Designing a minibinder against a LURP-one-related protein

The target, a LURP-one-related family protein from Bacillota, or possibly one domain of it: MTLYLQEELFSLDHFDIWDEDGNVKYQVERELFQFGRKLVVVDMQGREVCFVQHIPFSIPCAYELAVPGGSVRLDRQFSFFTQQYSIDQLGWEVSESFWNLDFSIIQAGRTVATIEKAFPAFHDRYRLEIADPKDELTALCVVLAIDVEAERHN

The starting binder, 89 residues long: MSEKEKEQLEEFKEAAIEVFNNWKEVFKKYGFSKDEIEELEEIVEEFVEDEDGDQLDFFDKFEKKLFELLFSMPPEEVEELLEELRERV

The target site was mostly loops, with hydrophobic side chains at Phe33 and Phe35, at Pro56, Phe57 and Ile59, and at Phe78 and Phe80. Arg37, Arg76 and Arg152 supplied positive charge. The binder met this surface mainly through helices 1 and 3, with some help from helix 4. All structures here were predicted, and the outcomes came from scoring their interfaces, not from experiment. Each round was compared with the reference, the best design up to that point.

Round 1 made the substitution P75E, which was predicted to be neutral. Neither proline nor glutamate at this helix 4 position had a steady contact with the target, and the starting design remained the reference.

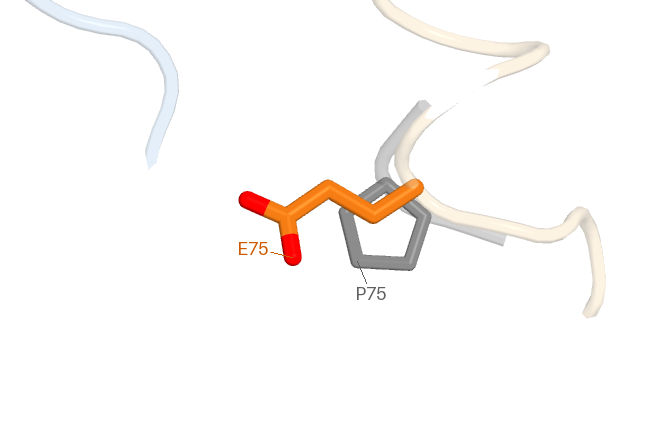
P75E, with the old side chain gray and the new one orange; target residues, blue in these close-ups, are too distant to be drawn here. The close-ups each come from a single predicted structure, whose polar contacts are dashed; the discussion ignores those that don't recur across predictions.

Round 2 combined Q8V, F67Y and V89S and ranked higher, becoming the reference. In helix 1, Val8 traded a hydrogen bond to the target's Phe33 backbone for packing against Phe33, Gln34 and Phe35, a plausible fit for a nonpolar side chain. Binder Tyr67 kept target Phe78 but lost Ile59 and Pro60, while binder Ser89 stayed against target Phe57. No single substitution could be credited.

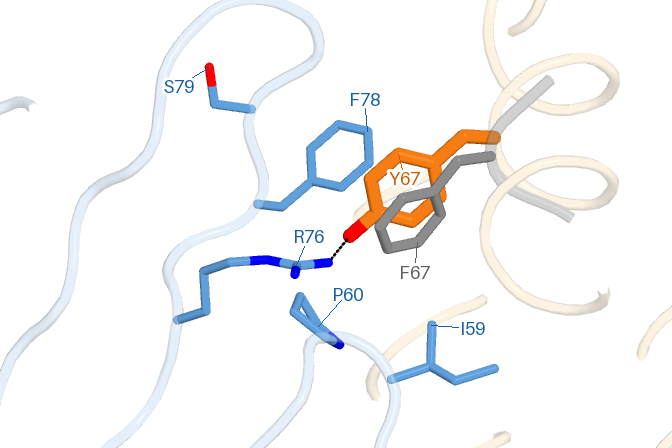
F67Y beside target Ile59, Pro60, Arg76 and Phe78.

In round 3, F58Y, K64H, L66K and F71Y together were inferior by the score. The binder adopted a different pose, in which its Tyr58 reached target Phe80 but the other substituted residues made no steady contact. Replacing Leu66, which had rested on target Ile59, with a charged lysine may have contributed.

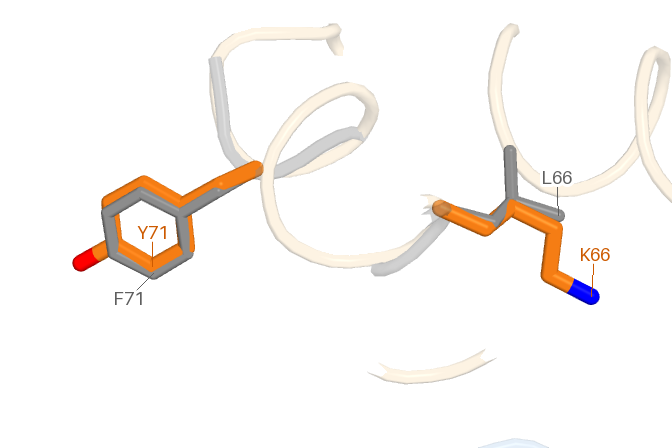
F71Y and L66K, with the old binder laid onto the new pose and no target residue near enough to draw.

E63I, alone in round 4, was predicted to be severely damaging. The binder's Glu63, in helix 3, had formed a salt bridge with target Arg76; isoleucine packed against target Ile59 instead, and binder Phe62 lost its contact with that residue. This position near the target's arginines seemed to suit a polar side chain better than a branched hydrocarbon.

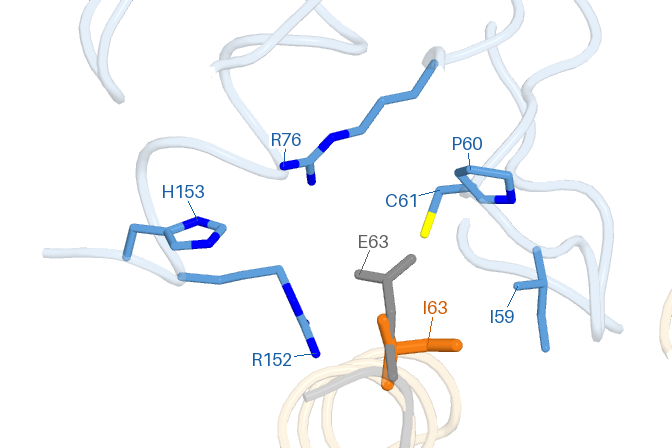
E63I with target Ile59, Cys61, Arg76 and Arg152.

Round 5 introduced W23F, F59Q, L70Y and V78Y, and the design ranked lower. Binder Gln59 made hydrogen bonds to target His54 and the Phe57 backbone. However, binder Phe23 no longer reached target Phe57, and Tyr70 lost the leucine's contact with target Phe80. Binder Tyr78 stayed on target Phe78. Lost hydrophobic packing may have outweighed the new bonds.

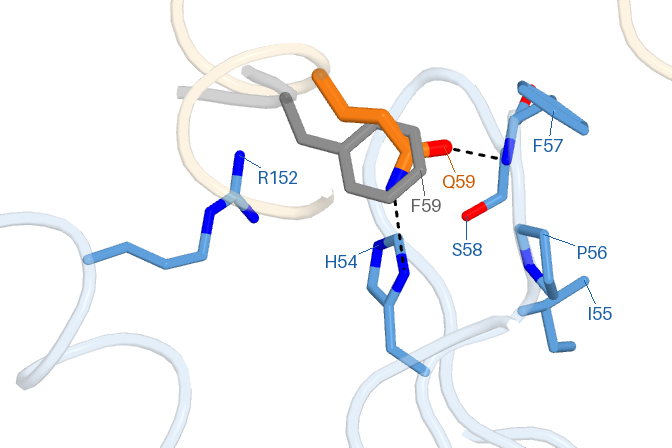
F59Q near target His54, Pro56 and Phe57.

The round 6 set, E11L, L56V, E63A and K64R, was predicted to be strongly deleterious. No reliable pose emerged, so there were no new contacts to interpret. In the reference, binder Leu56 had lain against target Arg37 and Arg152, and Glu63 had paired with target Arg76; shortening both could have weakened the seating of helix 3.

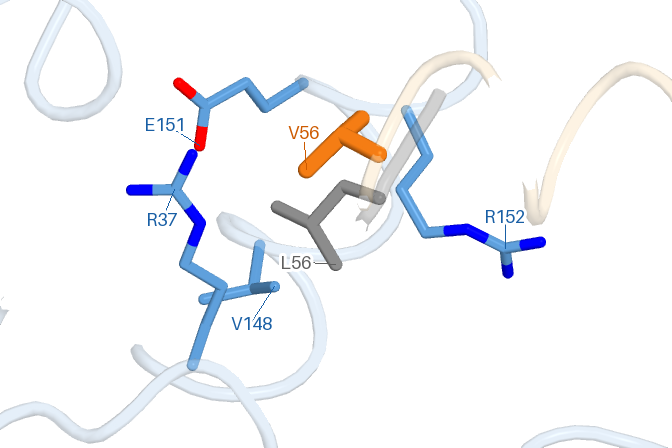
L56V laid onto the earlier design's pose, with target Arg37, Val148 and Arg152.

Round 7 tested E11A, which was predicted to be tolerated and left the reference unchanged. Alanine touched target Phe35 as glutamate had, suggesting that this helix 1 contact needed no carboxylate.

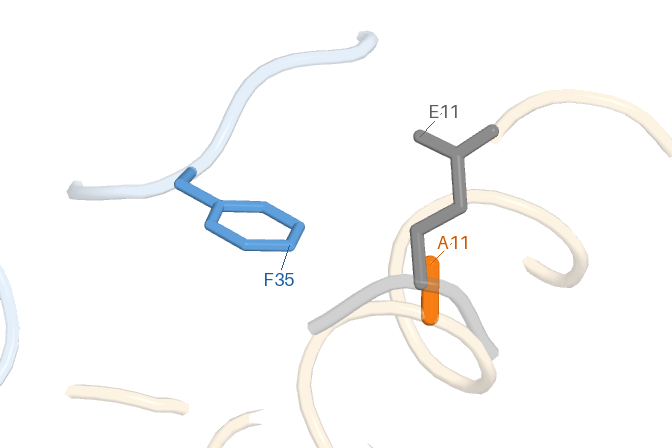
E11A next to target Phe35.

F59E, in round 8, was predicted to be beneficial and was carried forward. The binder's phenylalanine had packed against target His54, Pro56 and Phe57. Glutamate retained the last two and added a hydrogen bond to the Phe57 backbone, so it probably served the loop's side chains and main chain at once. Gln59 had bonded to that backbone too in round 5, but alongside other substitutions that could have masked any benefit.

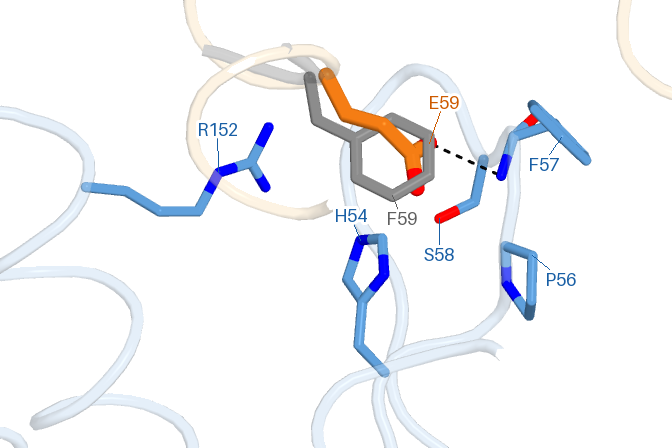
F59E with target His54, Pro56, Phe57 and Arg152.

With E11Y, E59I and K64L, round 9 ranked far lower. The isoleucine packed against target Phe57 and Ile59 but could not supply the side-chain hydrogen bond. Binder Tyr11 lost target Phe35, as did Val8 and Ala15, and Leu64 lacked the lysine's glancing contacts with target Arg152 and His153. Both main binding helices were disturbed, so the cause could not be assigned.

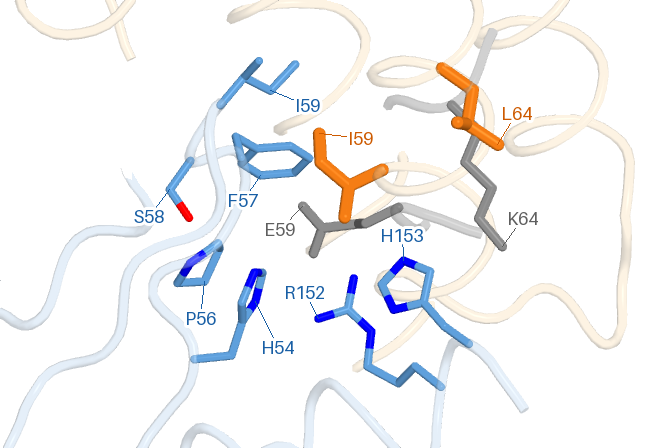
E59I and K64L near target Pro56, Phe57, Ile59, Arg152 and His153.

Round 10 brought V19Y, D60V and F71I, a combination markedly inferior by the score. Binder Asp60 had made a salt bridge to target Arg152 and a hydrogen bond to His153; valine merely packed against them. The binder's Glu63 also lost its bridge to Arg152 and lay near target Glu149, a like charge. Binder Tyr19 kept target Phe57, whereas Ile71 held Phe80 but not Phe81.

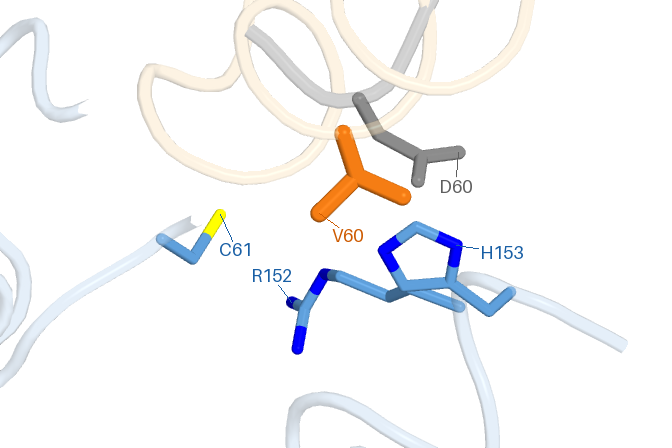
D60V with target Cys61, Arg152 and His153.

In round 11, F12Y, D60F, E63Q and V78I were jointly predicted to be advantageous, giving a new reference. Binder Phe60 gave up the aspartate's polar bonds but spread across target Cys61, Glu149 and Arg152, perhaps compensating with a broad ring that valine had lacked. Binder Gln63 stayed on target Ile59 without the glutamate's salt bridges, so a charge there was not essential in this setting. Binder Tyr12 kept target Phe35 and Phe57, and Ile78 added target Phe80. The binder's Asp54 also gained salt bridges to target Arg30 and Arg37. The gain belonged to the set as a whole.

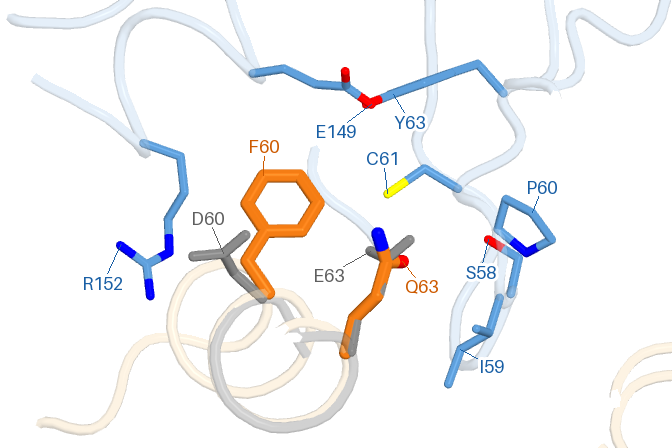
D60F and E63Q among target Ile59, Cys61, Glu149 and Arg152.

E5Q, A16R, K61D and F62E made up round 12 and were predicted to be highly damaging. The complex could not be modelled with confidence. Binder Ala16 and Phe62 had packed against target Phe57 and Ile59 respectively, and charges probably suited those nonpolar partners poorly, though the other substitutions may have mattered too.

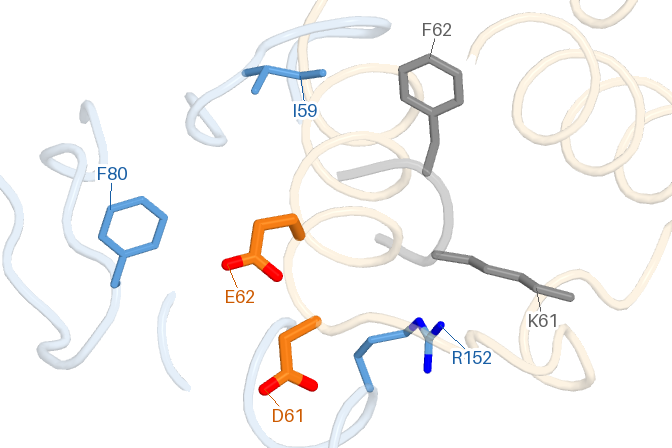
F62E and K61D laid onto the earlier design's pose, with target Ile59, Phe80 and Arg152.

Round 13 tried F71Y by itself; it was predicted to be neutral and was not kept. Tyrosine preserved the packing against target Phe80 and Phe81, suggesting that the hydroxyl alone did not explain round 3, although the background had since changed.

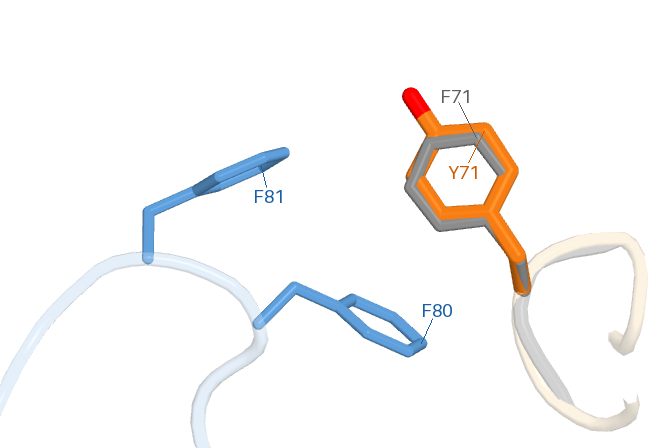
F71Y beside target Phe80 and Phe81.

For round 14, Q55Y, L56F and D57E altered the start of helix 3, and the result ranked much lower. Binder Tyr55 exchanged hydrogen bonds to the target's Gln34 and Gly36 backbone for packing and a bond around Phe57. Binder Phe56 lost target His54 and Val148, and Glu57 lacked the aspartate's salt bridge to target Arg152. Helix 1 shed contacts as well, as though the larger side chains had shifted the binder.

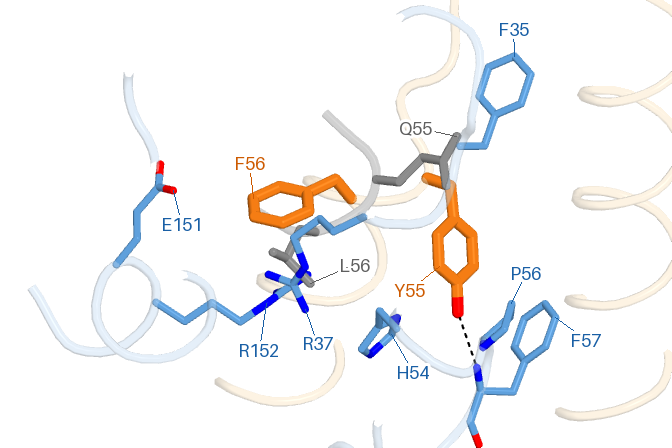
L56F and Q55Y with target Phe35, Arg37, Phe57 and Arg152.

Round 15, comprising K4L, E5H, V8D and Y67V, was predicted to be very deleterious. It yielded no trustworthy pose. Aspartate at binder position 8 would have put a charge against target Phe33 and Phe35, and Val67 removed a ring that had met target Phe78; either might have contributed.

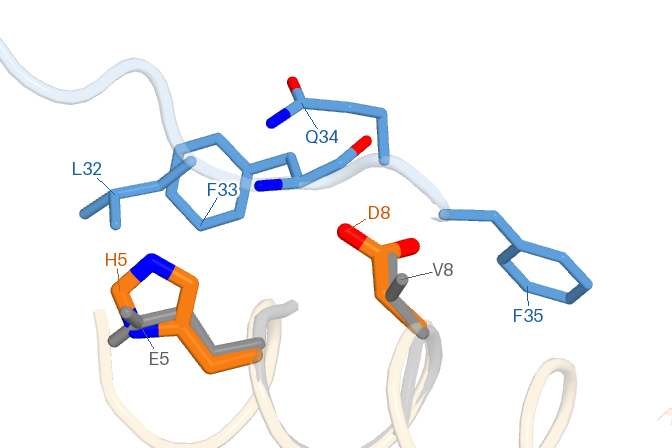
V8D and E5H laid onto the earlier design's pose, with target Leu32, Phe33, Gln34 and Phe35.

K61W, in round 16, was far inferior by the score. Neither side chain made steady contact with the target. Binder Asp54 lost its salt bridges to target Arg30 and Arg37, but the contacts did not explain how tryptophan caused this.

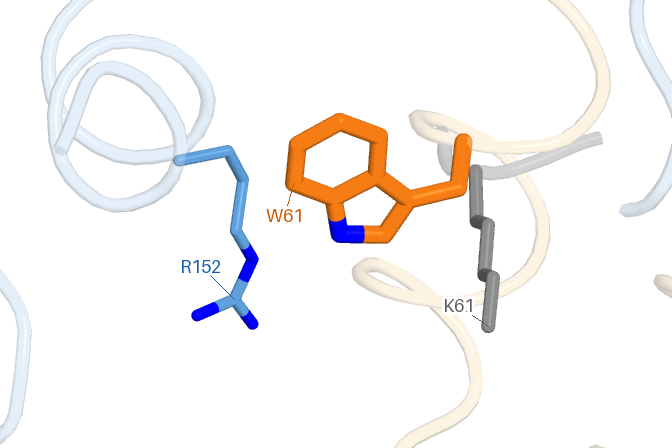
K61W near target Arg152.

The best design was therefore that of round 11, carrying Q8V, F12Y, F59E, D60F, E63Q, F67Y, V78I and V89S. It ranked far above the start and had a confidently predicted interface.

Its sequence: MSEKEKEVLEEYKEAAIEVFNNWKEVFKKYGFSKDEIEELEEIVEEFVEDEDGDQLDFEFKFQKKLYELLFSMPPEEIEELLEELRERS

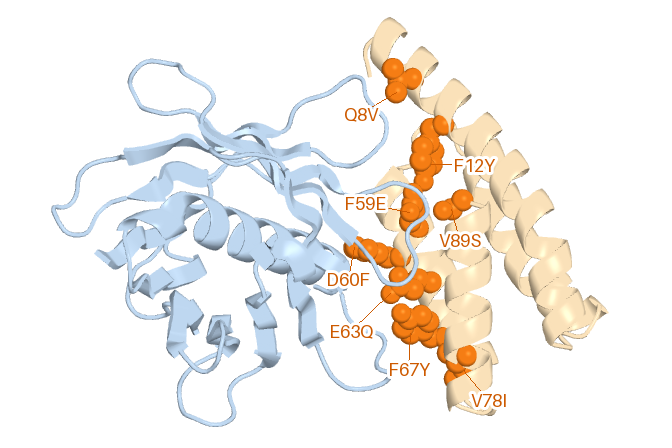
The final complex, with the target pale blue, the binder pale orange and side chains that differ from the start as orange spheres.

Overall, the predictions favored nonpolar cover for the target's hydrophobic loops. Binder Val8, Tyr12, Ala15, Ala16, Val19 and Trp23 lay along target Phe33, Phe35 and Phe57. Binder Phe62 and Leu66 covered target Ile59, while Tyr67, Leu70, Phe71 and Ile78 met target Phe78, Phe80 and Phe81. Helix 3 also called for well-placed polar groups, most clearly glutamate at 59 for the target's Phe57 backbone. The preferred design had glutamine at 55 and 63, aspartates at 54 and 57 facing target arginines, and an aromatic ring at 60, though this evidence came from grouped substitutions. Binder positions 11, 71 and 75 accepted the single changes tried. The predictions argued against isoleucine at 63 and tryptophan at 61 and, less directly, against extra bulk at 55 to 57 or charges at the hydrophobic positions 8, 16, 62 and 66.